Student: The target is an ATP-binding protein from Bacteroidales, or possibly one domain of it. Its sequence is: LLYVKAFIERMIELARHQNPCDTICFHTEISPADLILYADENLIAQVVINLLKNAIQAIGSQPDGRIELRAYCNDMEEIWIEIKNNGPEIPSEIAEHIFIPFFTTKENGSGIGLSISRQIMRLSGGSLTLLREKETTFILKFK

The starting design is a 64-residue minibinder: MKEIIEKIIKEGSDEEFYEIAKKLAEKFDDETKELLEALLDNPKVSIEEKRKYIPLFFKILLNR

Modelled complex:
């Protein structure tokens, strides 16, 4: 029940208003352009907003900051939403811990956003994963 | 019953919110229950954060 392109555009708008990000470029690639996702909009919005906030904070005032959102249907008929940022890489020694409740590397964070996001995705029948190849990418996977 | 729960979540006192949240957490599997109890019991998690995030799980439960 989500029109993914419009939904992602609304999420970027909201994240930009909620978080200082004047120097960050947002790019989107939605394929197909009329991609539809059957999920609760409010639940998925909370997950996406949390991930965008994390991406904006990771980039900070970096002059070439970039956040890329991709959404597509893969060969297994799963819909994936990828949120990639070019901020500092997540060190491998902490990567397994970022989903643990109350884990944070930030002074002002409570460390619960990623753990909540992962549980929302799991209870919605999907998953949330981290890919750490070149640039940090969080992937929402829907069945 | 759903309307009463939603009213307490939206308008109830902090004490009423904690009471209903702990009861509803019992309705989830062990992994989700542990997360919800950890959030409710941790004093470093603000009441604003609890009210922001915990009702999302109740929405999943009540709409099943």

What does the site look like?

Tutor: It is mostly helical. The target's Leu43, Ile112, Ile116, Ile120 and Leu123 form a hydrophobic surface, with Pro101 and Phe102 on a neighbouring loop and polar groups from Asp40, Gln46, Gln119 and Arg122. The binder meets it with helices 3 and 4 and nearby loops. All structures and effects here are computed, not measured.

Student: Are Ile4Leu and Lys59Arg together expected to enhance or reduce affinity?

Tutor: They are expected to enhance it. On binder helix 4, Arg59 keeps the lysine's salt bridge to target Asp40 and adds packing against the target's Asp40, Asn42 and Leu43. Position 4, in helix 1, has no steady target contact either way. Arginine's broader tip is the likelier cause, though it isn't isolated. This mutant becomes the parent, the design that further mutations build on.

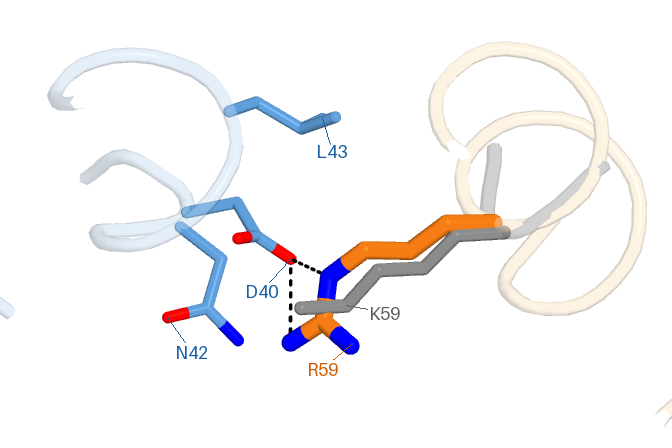
Lys59Arg beside target Asp40, Asn42 and Leu43, with the old side chain gray, the new one orange and target residues blue. Only one of the repeated predictions is pictured each time, with dashes for its possible hydrogen bonds; the description keeps to bonds found in a majority of the models.

Student: Characterise the effect of Leu39Tyr with Phe57Leu.

Tutor: Unfavourable: predicted binding suffers. On helix 3, Tyr39 gains hydrogen bonds to target Ser115 and the Gly111 backbone, but loses leucine's contact with Ile116. On helix 4, Leu57 trades target Leu123 for Ile120. The new bonds may not repay the disturbed packing, but either mutation could be responsible.

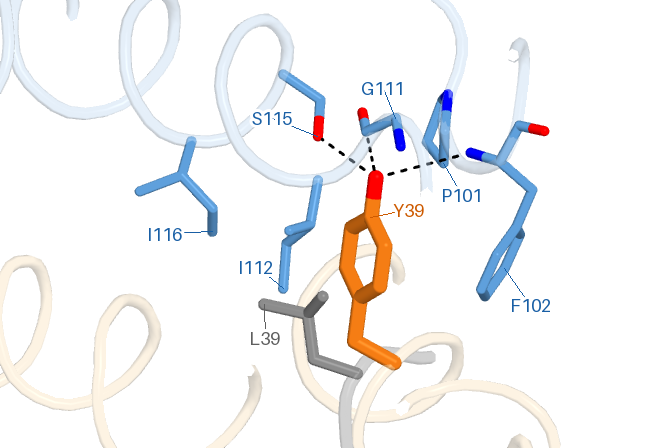
Leu39Tyr with target Pro101, Phe102, Gly111, Ile112, Ser115 and Ile116.

Student: Does Arg64Gln make the binder stickier?

Tutor: No, it is predicted to be about equally sticky. Neither side chain at the binder's C-terminus touches the target steadily, so the charge there seems to matter little. The parent keeps Arg64.

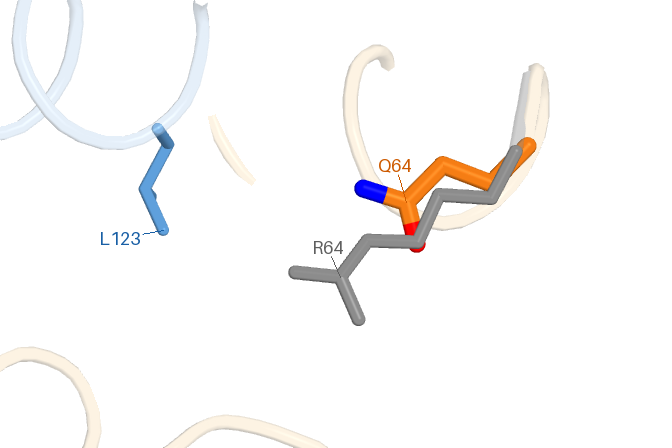
Arg64Gln, shown with target Leu123.

Student: Should Tyr53Ile with Asn63Tyr raise or lower affinity?

Tutor: It is expected to lower it sharply. In the parent, Tyr53 on helix 4 lies against the target's Gln46, Ile112 and Ile116, while Asn63 only grazes Asp40. The mutant cannot be placed reliably, so its contacts are unknown. Isoleucine may be too short to replace the ring, although Tyr63 could also contribute.

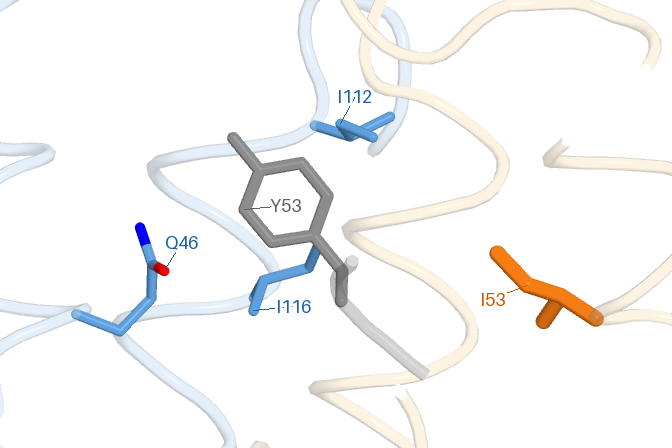
Tyr53Ile laid onto the parent's pose, with target Gln46, Ile112 and Ile116.

Student: How does Val45Phe affect binding?

Tutor: Unfavourably, in the prediction. Val45, in the loop before helix 4, rests on target Phe102, whereas the phenylalanine meets Ile112 instead. Binder Ala38 also loses Phe102, and binder Glu49 loses its hydrogen bond to Ser110. The ring probably takes more room than this corner offers.

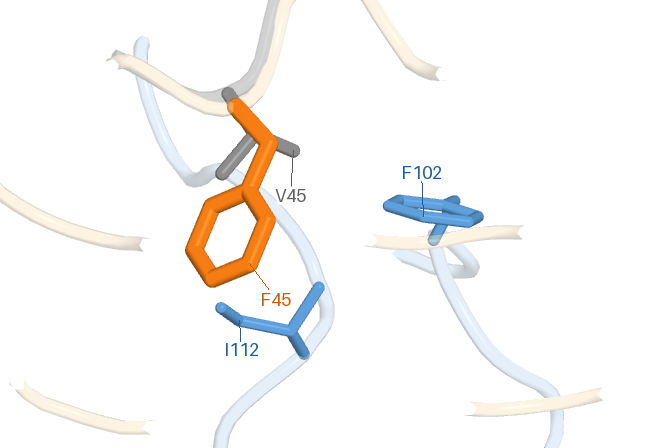
Val45Phe with target Phe102 and Ile112.

Student: Do Phe28Tyr and Glu31Met make it stickier?

Tutor: No, much less sticky, by prediction. Either ring at loop position 28 touches target Leu123. Met31, on helix 3, still lies against the target's Gln119 and Arg122, but lacks glutamate's hydrogen bond to the first and salt bridge to the second. That loss is the likelier cause, though Tyr28 isn't cleared.

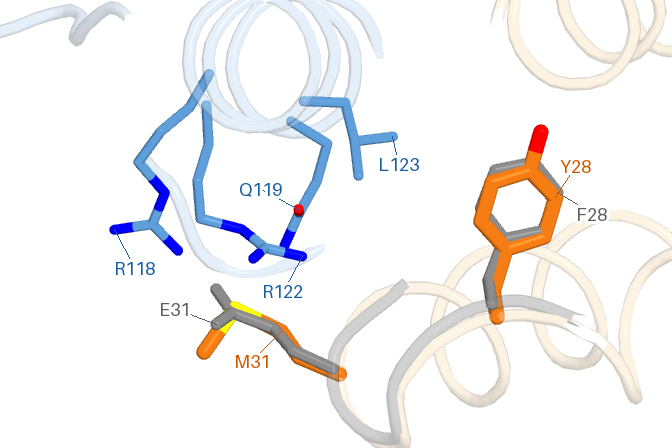
Glu31Met and Phe28Tyr with target Gln119, Arg122 and Leu123.

Student: Is Lys52Tyr with Phe57Tyr expected to be enhancing or reducing?

Tutor: Expected to be strongly reducing. In the parent, Lys52 on helix 4 just brushes target Gln46, and Phe57 sits on Ile116, Gln119 and Leu123. No dependable arrangement emerges for the mutant. A hydroxyl at 57 might be stranded among hydrophobic groups, or the ring at 52 might crowd the interface.

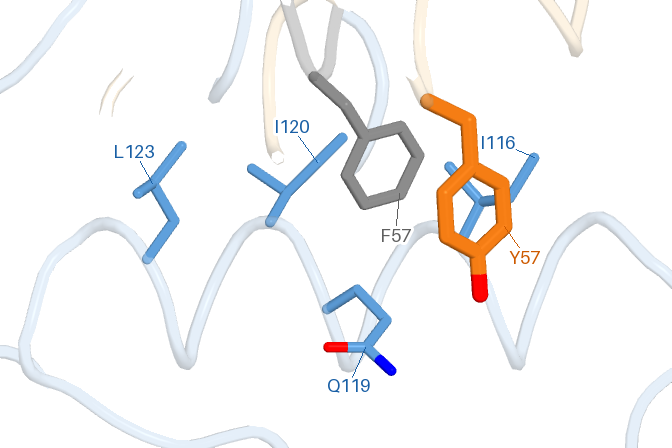
Phe57Tyr with target Ile116, Gln119, Ile120 and Leu123.

Student: Characterise the effect of Thr32Glu with Leu39Ser.

Tutor: Very unfavourable: predicted binding suffers badly, and the mutant's position on the target is uncertain. The parent's Thr32, on helix 3, hydrogen-bonds to target Gln119 and Arg122 and touches Leu123. Its Leu39 covers the target's Phe102, Ile112 and Ile116. Serine would leave that greasy patch exposed, and glutamate may not fit threonine's niche.

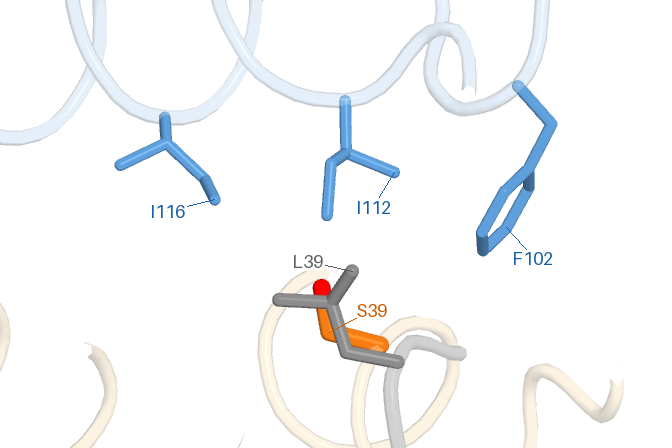
Leu39Ser laid onto the parent's pose, with target Phe102, Ile112 and Ile116.

Student: Does Glu31Asn make the binder stickier?

Tutor: No, it is modelled as less sticky. Shorter and uncharged, asparagine hardly reaches target Gln119 and Arg122, so the hydrogen bond and salt bridge disappear. Binder Thr32 and Leu35 lose packing too. With only one mutation here, this supports a need for glutamate's reach, its charge, or both.

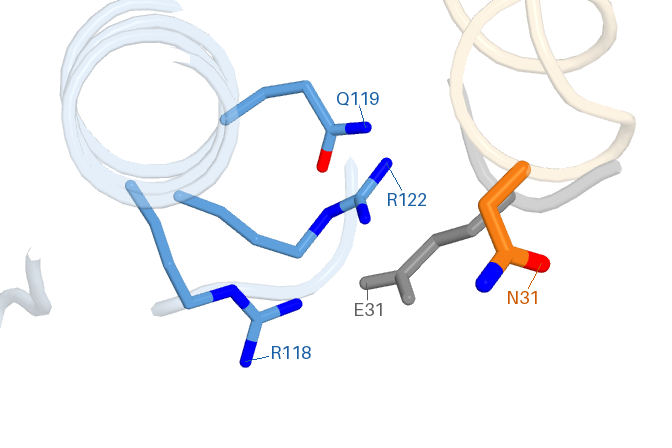
Glu31Asn with target Arg118, Gln119 and Arg122.

Student: Would Arg59Trp with Arg64Phe enhance or reduce affinity?

Tutor: A large reduction is expected. Trp59 still touches the target's Asp40 and Leu43, but gives up Asn42 and the salt bridge. Phe64 only skims Asp40. Since position 64 can lose its charge with little predicted effect, suspicion falls on 59, though a bulky ring at 64 could add to the cost.

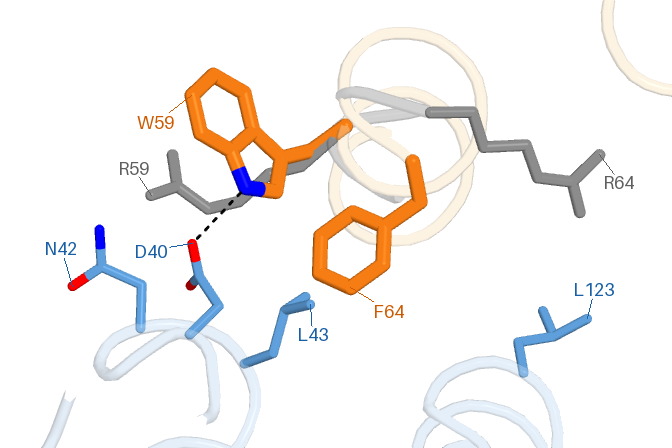
Arg59Trp and Arg64Phe with target Asp40, Asn42, Leu43 and Leu123.

Student: What does Leu39Lys do to binding?

Tutor: It is very unfavourable to predicted binding. Of leucine's partners on the target, lysine keeps Ile116 but loses Phe102 and Ile112. Binder Glu31 also loses its hydrogen bond to Gln119. A charge is probably costly on this hydrophobic patch, and the disturbance seems to spread along helix 3.

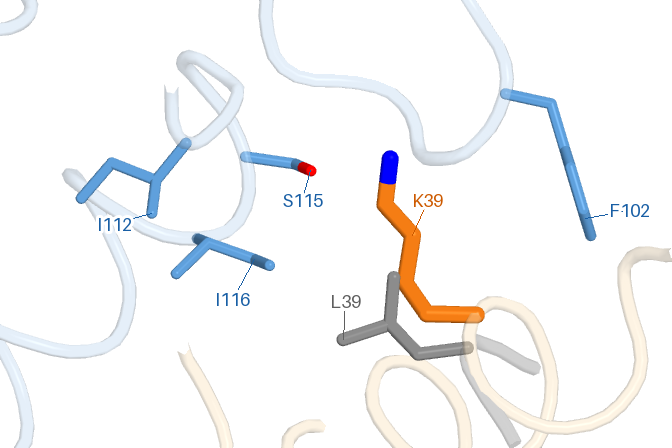
Leu39Lys with target Phe102, Ile112, Ser115 and Ile116.

Student: Is the Phe57Met mutant stickier?

Tutor: No, it is predicted to be far less sticky. Methionine keeps target Ile116 and Gln119 but misses Leu123, and binder Tyr53 slips off Gln46. Leucine at 57 also misses Leu123, which suggests that spanning this surface takes a broad, flat ring.

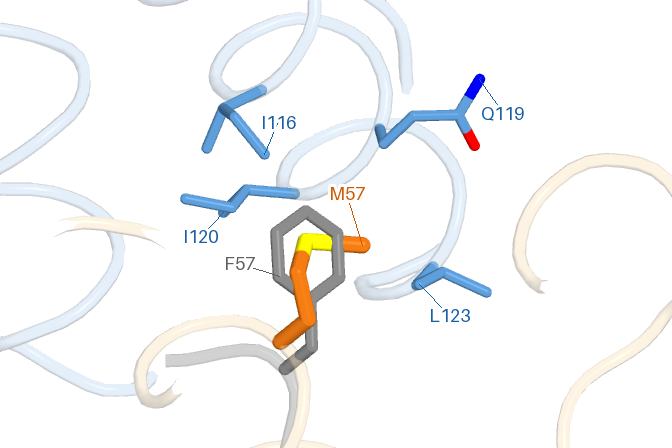
Phe57Met with target Ile116, Gln119, Ile120 and Leu123.

Student: Are Ile5Thr and Asn63Gln expected to be enhancing or reducing?

Tutor: Expected to be enhancing. One methylene longer than asparagine, Gln63 at the end of helix 4 turns a glancing contact with target Asp40 into a hydrogen bond. That plausibly explains the gain, although Thr5, off the interface in helix 1, might help indirectly. The gain comes despite binder Leu39 losing target Phe102 and Ile116. This is the new parent.

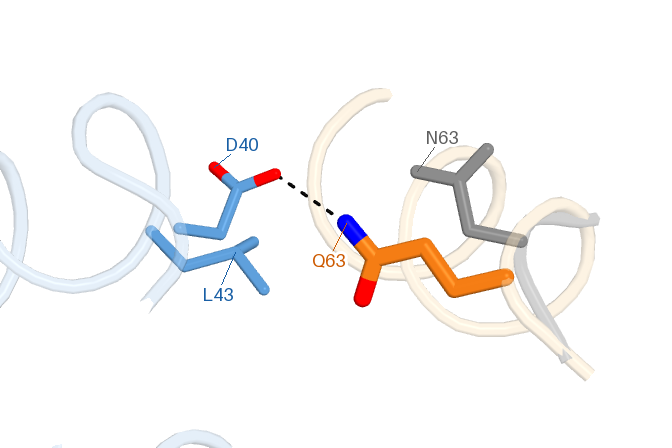
Asn63Gln with target Asp40 and Leu43.

Student: Characterise the effect of Asp29Glu with Glu31Ala.

Tutor: Strongly unfavourable for predicted binding. In the parent, loop residue Asp29 and Glu31 both form salt bridges with target Arg122. Neither replacement holds a steady contact, even though Glu29 is still acidic, and binder Phe28 leaves Leu123. This whole edge appears to come loose.

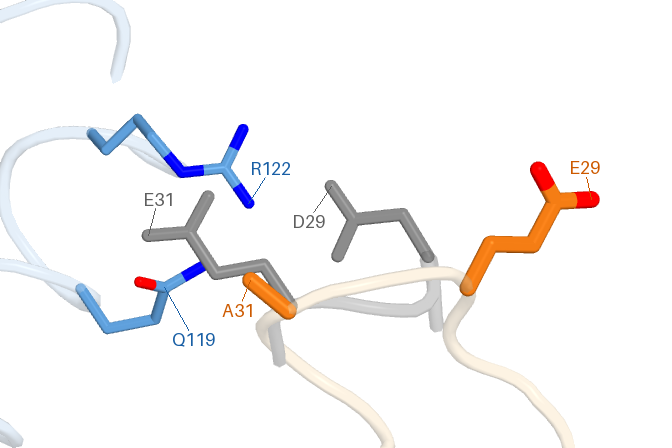
Glu31Ala and Asp29Glu with target Gln119 and Arg122.

Student: Do Asp29Trp and Lys52Leu make it stickier?

Tutor: No, less sticky, according to the model. Trp29 gives up the salt bridge to target Arg122 and finds no lasting partner. Leu52 rests on target Gln46, as lysine does in this parent. The missing charge pair is the simplest explanation, but the mutations aren't separated.

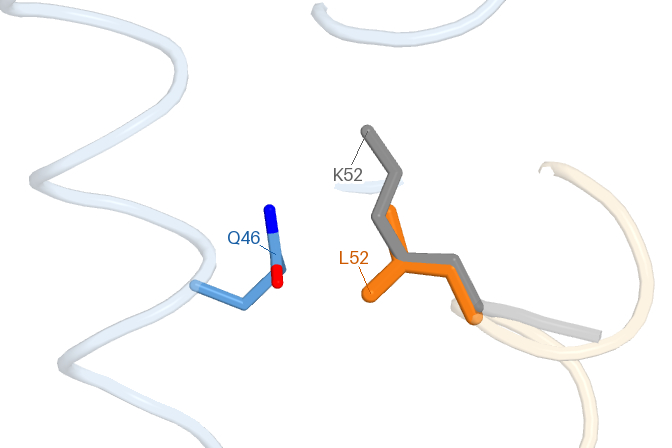
Lys52Leu with target Gln46.

Student: Should Leu39Met enhance or reduce affinity?

Tutor: It is expected to enhance it. Methionine touches target Ile112 just as the parent's leucine does, so its own contacts don't explain the gain. Elsewhere, binder Tyr53 gains a hydrogen bond to target Asn50, and binder Phe57 reaches Ile120. Perhaps a flexible, nonpolar chain lets helix 4 settle better. Met39 is carried into the parent.

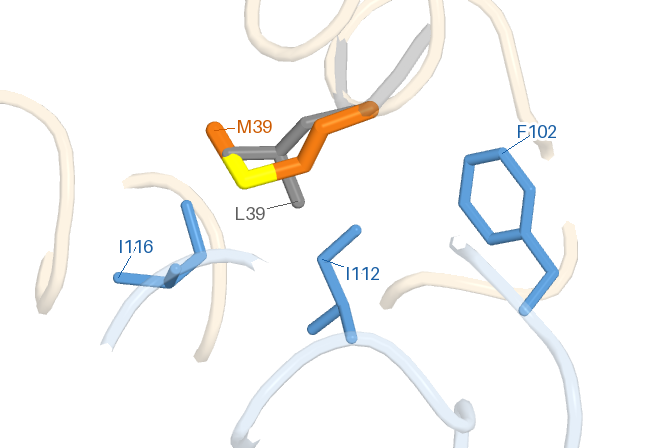
Leu39Met with target Phe102, Ile112 and Ile116.

Student: How do Glu31Asn and Ile60Val affect binding?

Tutor: Very unfavourably, in the prediction. Asn31 again loses the bonds to target Gln119 and Arg122. Val60, on helix 4, keeps isoleucine's contacts with target Leu43 and Leu123, but binder Tyr53 loses its bond to Asn50. The drop exceeds that for Glu31Asn alone, hinting that the smaller valine costs something too, though the parents differ.

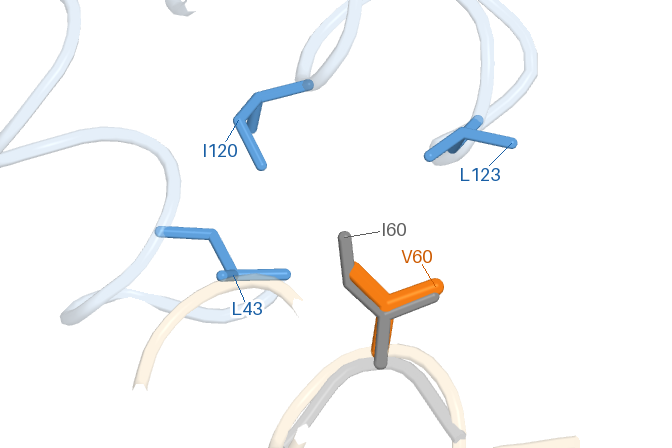
Ile60Val with target Leu43, Ile120 and Leu123.

Student: Which design is best overall?

Tutor: The one carrying Ile4Leu, Ile5Thr, Leu39Met, Lys59Arg and Asn63Gln. It is predicted to bind far better than the starting design, with a confidently modelled interface. Its sequence is: MKELTEKIIKEGSDEEFYEIAKKLAEKFDDETKELLEAMLDNPKVSIEEKRKYIPLFFRILLQR

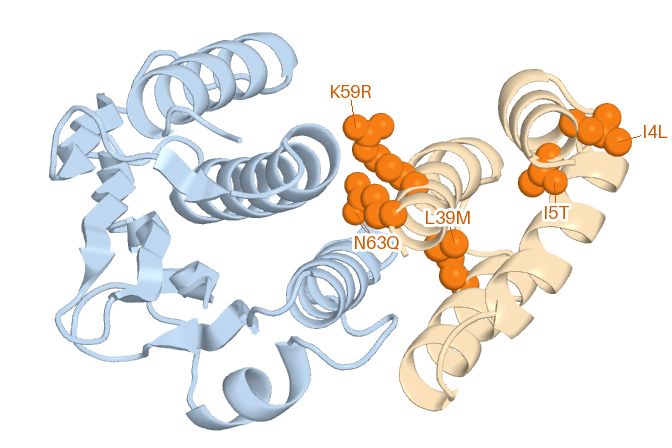
The final complex, with the target pale blue, the binder pale orange and side chains that differ from the start as orange spheres.

Student: So what does this target want from a binder?

Tutor: The predictions favour a hydrophobic centre held between polar anchors. In the centre, they favour binder Phe57 across the target's Ile116, Ile120 and Leu123, and a flexible nonpolar residue at 39, methionine above leucine, against Ile112. Binder Leu35, Tyr53, Leu56 and Ile60 complete that surface, with less direct evidence, and a compact Val45 suits target Phe102.

At one edge, target Arg122 and Gln119 are best met by binder Glu31, supported by Asp29 and Thr32. At the other, target Asp40 is best met by long hydrogen-bond donors, binder Arg59 and Gln63.

The predictions argue against a charge at 39, bulk at 45, giving up the phenyl ring at 57, and replacing Glu31 with something shorter and neutral. They also caution against trading salt bridges for large hydrophobic side chains, though that evidence comes from paired mutations.